# Side-chain substitutions in a minibinder against lactose-specific EIIA

The starting design is a 68-residue minibinder that lays its first two helices against a helical surface of its target, the lactose-specific EIIA component of the phosphotransferase system (PTS) of Staphylococcus aureus. Every structure and outcome described here is computed, and none rests on a binding experiment.

Target sequence: MNREEVQLLGFEIVAFAGDARSKFLEALTAAQAGDFAKADALIEEGNNCIAEAHRAQTSLLAKEAQGDDIAYSVTMMHGQDHLMTTILLKDLMKHLLEFYKRG

Starting design: SLNLAEGQRLTKRYIENEDDPEKAQKALDLGIFIVVNAEYPGIVLSALKKLEALVDDEEFKEFLRAAQ

On binder helix 1, Leu4 and Ala5 cover the target's Ala15, Phe16, Gly18 and Asp19, and both form backbone hydrogen bonds to that aspartate. The target's Phe11 is surrounded by Gln8 and Thr11 of binder helix 1 and Leu28, Ile32 and Val35 of helix 2. Binder Val36 rests against target His78. Each step is compared with the working design, the best one found up to that point.

## Step 1: L4Q/Q25R

Binder Leu4 lies against target Ala15, Gly18 and Asp19, while Gln25, on helix 2, only grazes target Glu4 and Gln7. With L4Q/Q25R, predicted affinity is about the same, and the starting design stays.

Gln4 keeps the backbone hydrogen bond and the contacts with target Ala15 and Gly18, and Arg25 finds no lasting partner. A main-chain bond needs no particular side chain, which may explain why glutamine is tolerated at position 4.

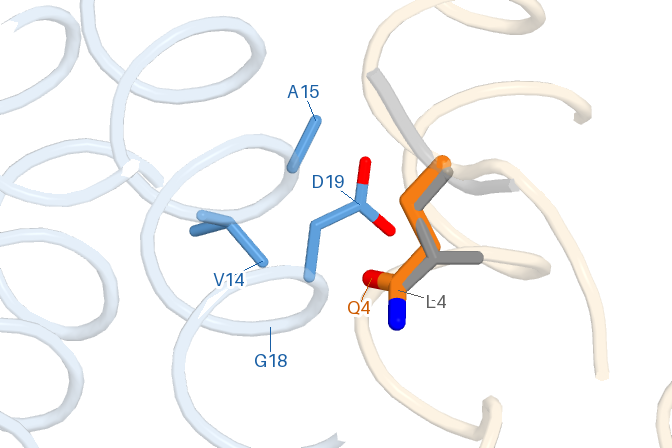
L4Q beside target Val14, Ala15, Gly18 and Asp19, with the old side chain in gray, the new one in orange and target residues in blue. Each close-up shows one of several predicted models, with close polar atoms joined by dashes; the text counts only contacts that most of the models share.

## Step 2: L28Q/G31K

On binder helix 2, Leu28 contacts target Leu8 and Phe11, and Gly31 lies just within reach of the same ring. The L28Q/G31K variant is expected to be a much weaker binder and is dropped.

Its placement on the target is too uncertain to assign contacts. Glutamine may serve the hydrophobic patch poorly, or lysine may crowd target Phe11 where glycine leaves room, but the two effects cannot be separated.

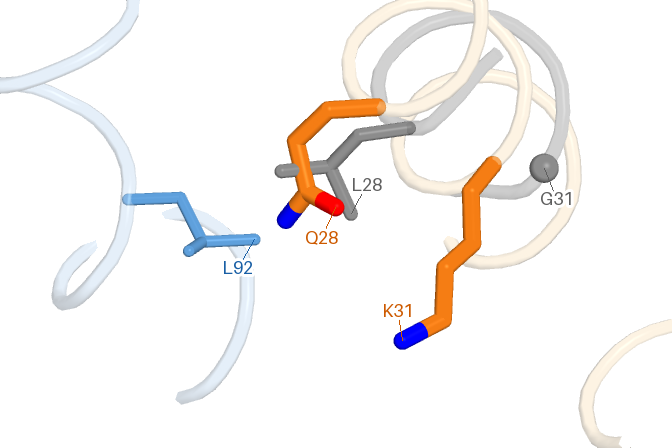
L28Q/G31K with target Leu92, the old binder superimposed on the new pose.

## Step 3: A5N/Q25N

Binder Ala5 touches target Phe16 and bonds to Asp19 through its backbone, and binder Gln25 skims target Glu4 and Gln7. Replacing both with asparagine lowers predicted affinity, so neither substitution is kept.

Asn5 adds a hydrogen bond to target Asp19, while Asn25 makes no stable contact. Binder Ser1 gains a hydrogen bond to target Glu26 and binder Lys12 a salt bridge to target Glu12, although binder Val35 leaves target Ala15. The added bonds do not explain the decline; possibly they fail to repay the cost of stripping water from polar groups.

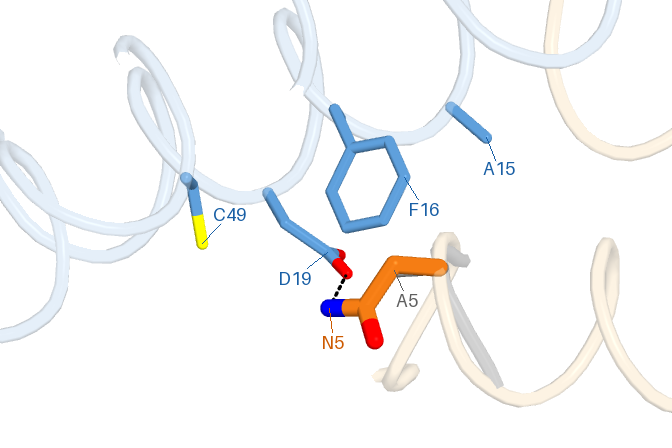
A5N among target Ala15, Phe16, Asp19 and Cys49.

## Step 4: Q8F/L28F

Binder Gln8 lies across target Phe11, Glu12 and Ala15, and binder Leu28 meets target Leu8 and Phe11. Phenylalanine at both positions leaves predicted affinity essentially unchanged, and the pair is not adopted.

Phe8 contacts target Leu8, Phe11 and Glu12, Phe28 adds target Gln7, and binder Lys12 reaches target Leu8. Both rings appear to fit, though a gain from one could mask a loss from the other.

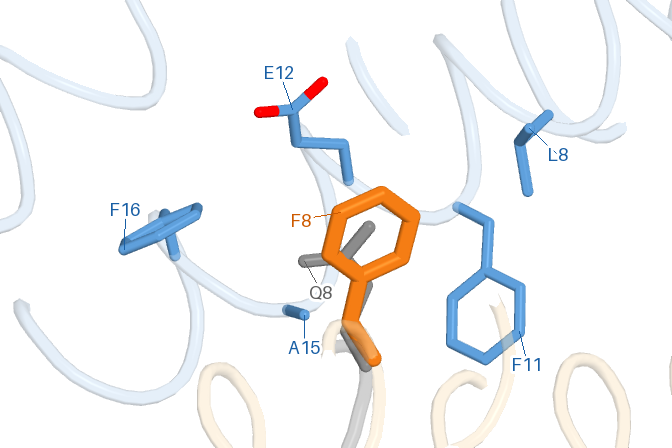
Q8F beside target Leu8, Phe11, Glu12, Ala15 and Phe16.

## Step 5: N3H/I32Q

Asn3, in the binder's opening loop, brushes target Asp19, and Ile32 on helix 2 sits against target Gln7, Phe11 and Thr75. Predicted affinity is lower for N3H/I32Q, which is set aside.

His3 remains as peripheral as the asparagine. Gln32 keeps target Phe11 and Thr75 and forms a hydrogen bond to the threonine, but loses Gln7. A polar amide may be a poor replacement for branched hydrocarbon beside an aromatic ring, although His3 could also contribute.

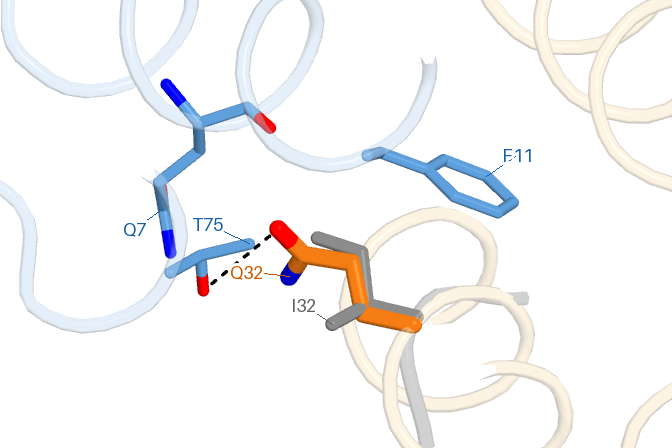
I32Q with target Gln7, Phe11 and Thr75.

## Step 6: N3R/G31Y

Binder Asn3 and Gly31 make only glancing contact, with target Asp19 and Phe11 respectively. With arginine and tyrosine in their places, predicted affinity is far lower, and the starting design remains the working design.

No reliable binding arrangement emerges. As in step 2, a large side chain replaces Gly31, suggesting that helix 2 needs clearance here to approach target Phe11. Neither step changes that position alone.

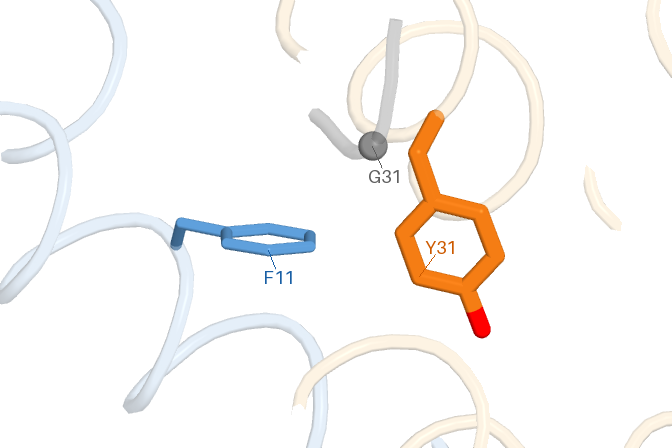
G31Y next to target Phe11.

## Step 7: L4Q/Q8F

On binder helix 1, Leu4 covers target Ala15, Gly18 and Asp19, and Gln8 meets target Phe11, Glu12 and Ala15. L4Q/Q8F is expected to be a much stronger binder and becomes the working design.

Gln4 retains the backbone bond to target Asp19, and Phe8 lies against target Leu8, Phe11 and Glu12. Binder Lys12 also reaches target Leu8, and binder Gln25 gains a hydrogen bond to target Gln7, while binder Val35 loses target Ala15.

The new ring plausibly buries more of the hydrophobic patch. Yet each substitution makes the same contacts in step 1 or 4 without a gain, so those contacts do not fully explain the result. The two may cooperate, or their earlier partners may have offset a benefit.

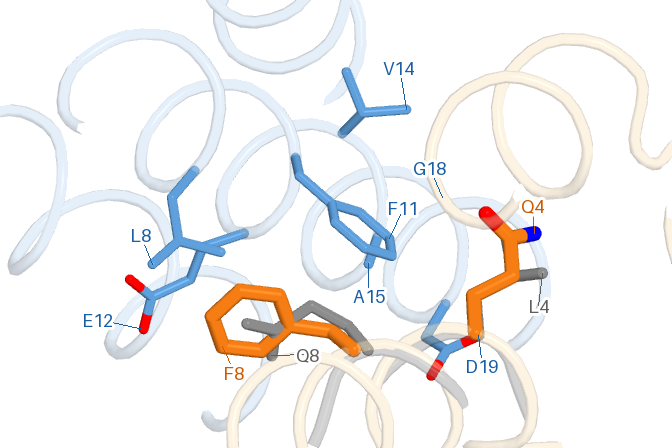
L4Q/Q8F along target Leu8, Phe11, Glu12, Val14, Ala15, Gly18 and Asp19.

## Step 8: L2F

Leu2, in the binder's opening loop, has only marginal contact with target Asp19. L2F makes no appreciable difference to predicted affinity and is not carried forward.

Phe2 is just as marginal, and a few contacts shift elsewhere. The position probably lies too far out for a larger hydrophobic group to bury useful surface.

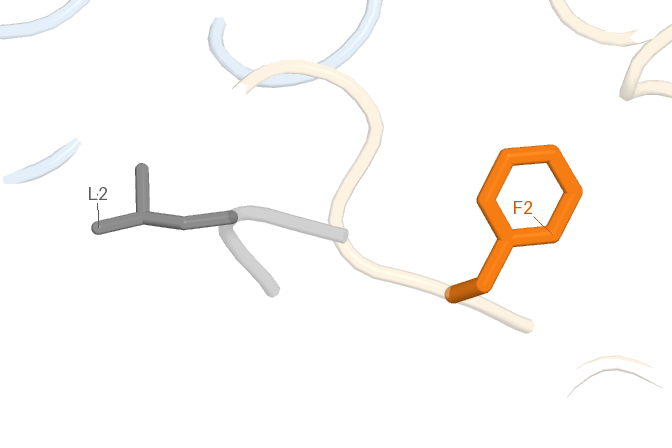
L2F with the old binder superimposed on the new pose and no target residue near enough to draw.

## Step 9: Q25R

In the working design, binder Gln25 forms a hydrogen bond to target Gln7. Predicted affinity stays about level when arginine replaces it, so glutamine is retained.

Arg25 holds no persistent contact, and binder Leu28 loses touch with target Gln7 and Phe11. The lost hydrogen bond therefore seems to be worth little, as is common where water can take a partner's place.

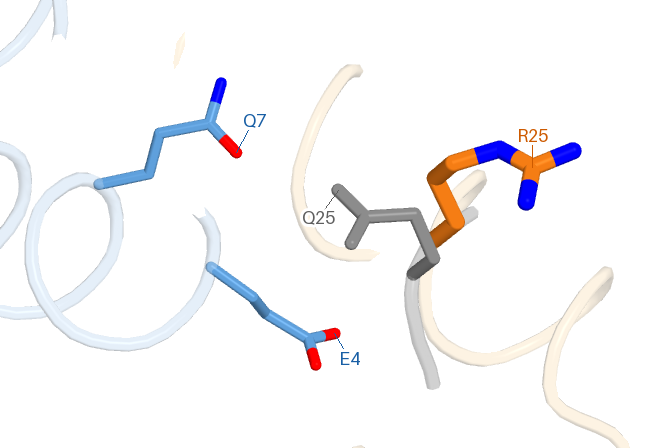
Q25R near target Glu4 and Gln7.

## Step 10: Q4I/I32L

Binder Gln4 contacts target Ala15 and Gly18 and bonds to Asp19, while binder Ile32 rests on target Phe11 and Thr75. Q4I/I32L has a far lower predicted affinity and is discarded.

The binder can no longer be placed with confidence, so contacts offer no explanation. Shape is one possibility: isoleucine branches next to the backbone, unlike the leucine and glutamine tolerated at position 4, and I32L moves a branch outward beside target Phe11. Either substitution could be responsible.

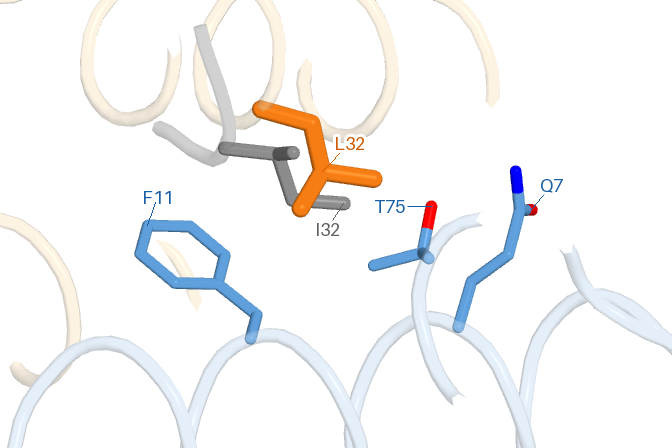
I32L with target Gln7, Phe11 and Thr75.

## Step 11: N3S

Binder Asn3 sits just ahead of helix 1 and scarcely reaches target Asp19. With serine there, the design is expected to be a stronger binder, and N3S joins the working design.

Ser3 forms a hydrogen bond to target Asp19, although binder Gln4 loses target Gly18 and binder Leu28 loses target Phe11. As the only substitution, serine earns the credit. Its short side chain probably sets a hydroxyl at a suitable distance from the carboxylate, a bond that neither asparagine nor histidine makes here.

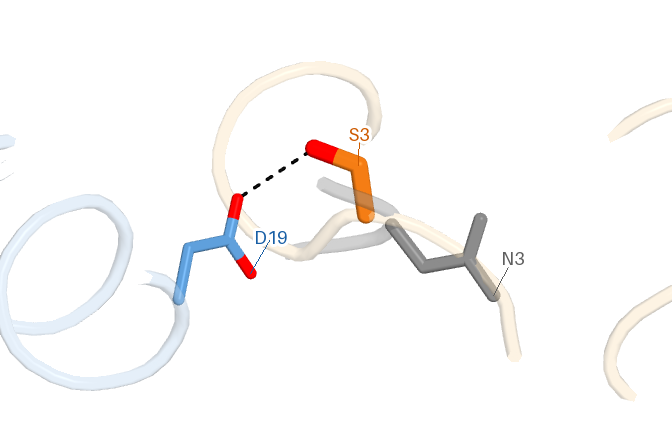
N3S beside target Asp19.

## Step 12: G7L/Q25R

Gly7, on binder helix 1, has no consistent target contact, and binder Gln25 bonds to target Gln7. Predicted affinity is slightly higher with G7L/Q25R, and both substitutions are carried forward.

Leu7 lightly touches target Phe11, and Arg25 now forms a salt bridge with target Glu4. Binder Arg9 gains target Phe16, and binder Gln4 regains target Gly18. Because Q25R alone is neutral in step 9, the small gain may come from leucine, which favors a helix more than glycine does, or from a salt bridge that forms only in this setting.

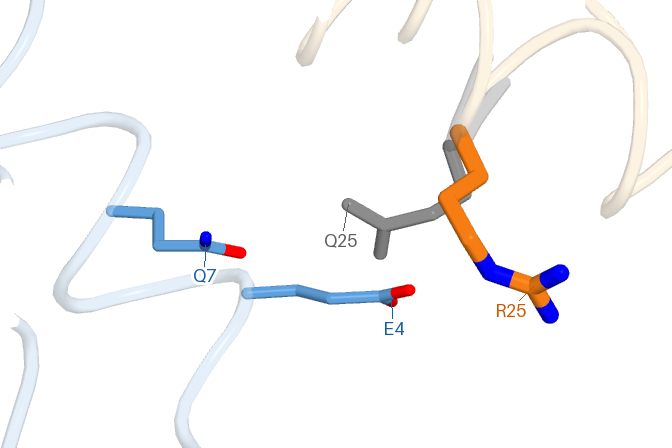
Q25R with target Glu4 and Gln7.

## Step 13: L7K

Binder Leu7 lies at the fringe of target Phe11. Changing it to lysine gives what is expected to be a weaker binder, so leucine stays.

Lys7 touches the ring just as lightly, while binder Leu28 trades target Leu8 for Gln7 and Phe11, and binder Gln4 trades target Gly18 for Asp19. These shifts give no clear cause. A charge may be unwelcome at the rim of the hydrophobic patch, or leucine may support the binder's own fold better.

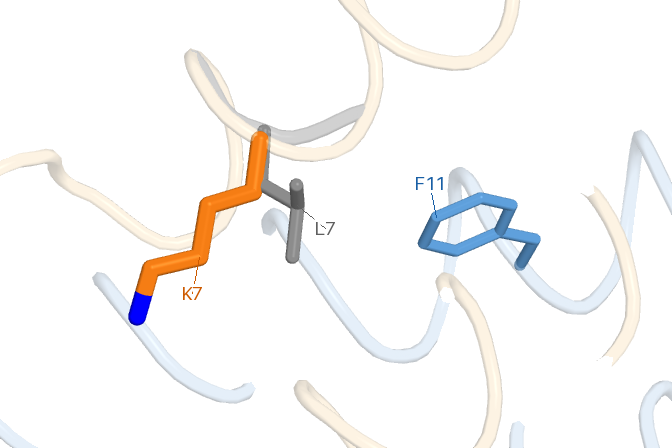
L7K near target Phe11.

## Step 14: R25N/V35I

On binder helix 2, Arg25 pairs with target Glu4, and Val35 fits against target Phe11 and Val14. For R25N/V35I, predicted affinity is much lower, and the working design stands.

Asn25 loses the salt bridge and hardly reaches target Glu4. Ile35 adds target Ala15, but binder Val36 loses target His78 and binder Arg9 loses target Phe16. Since earlier designs manage without the salt bridge, the larger isoleucine may be displacing its neighbors, though its effect is not isolated.

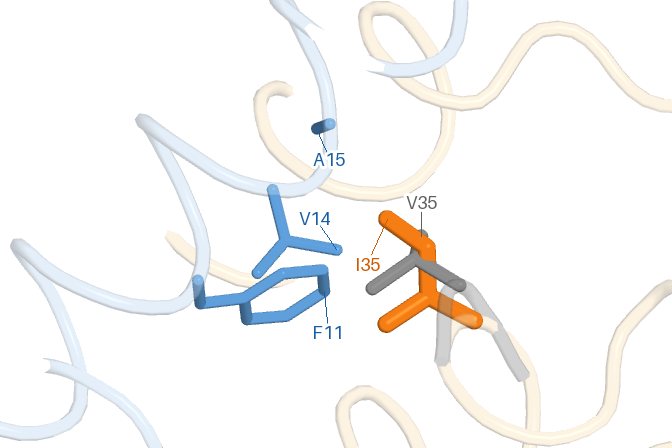
V35I against target Phe11, Val14 and Ala15.

## The design with N3S/L4Q/G7L/Q8F/Q25R

The best design overall is the one from step 12. Its predicted affinity is far higher than that of the starting design, and its interface is modelled with confidence.

Final design: SLSQAELFRLTKRYIENEDDPEKARKALDLGIFIVVNAEYPGIVLSALKKLEALVDDEEFKEFLRAAQ

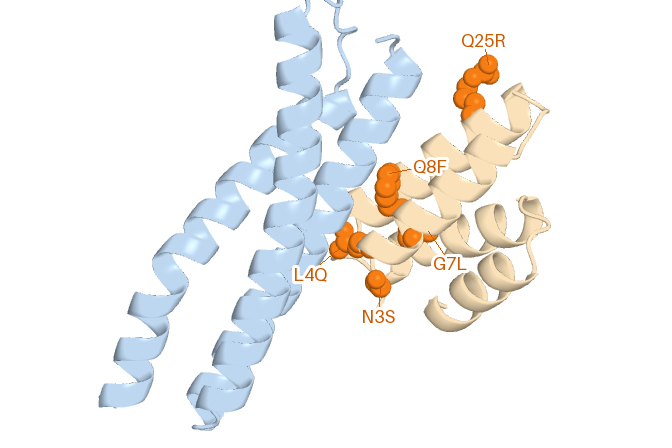
The whole final complex, with the target in pale blue, the binder in pale orange and the N3S/L4Q/G7L/Q8F/Q25R side chains as orange spheres.

## What this target wants from a binder

The predictions favor a closely fitted, mostly nonpolar cover over target Leu8, Phe11 and Val14. Binder Phe8, Thr11, Leu28, Ile32 and Val35 supply it, flanked by Lys12 on target Leu8 and Val36 on target His78. The largest predicted gain comes from an aromatic ring at binder position 8 together with glutamine at position 4.

They also favor hydrogen bonds to target Asp19, from the backbone of binder positions 4 and 5 and from a serine at position 3. At the binder's rim, leucine is preferred to lysine at position 7, and leucine there combined with Arg25, facing target Glu4, brings a slight gain.

The predictions argue against bulk at binder position 31, polar replacements at 28 and 32, asparagine at 5, and even the modest changes in shape of Ile4, Leu32 and Ile35. Each of these cautions rests on paired substitutions and is therefore tentative. Extra hydrogen bonds or contacts do not by themselves ensure higher predicted affinity.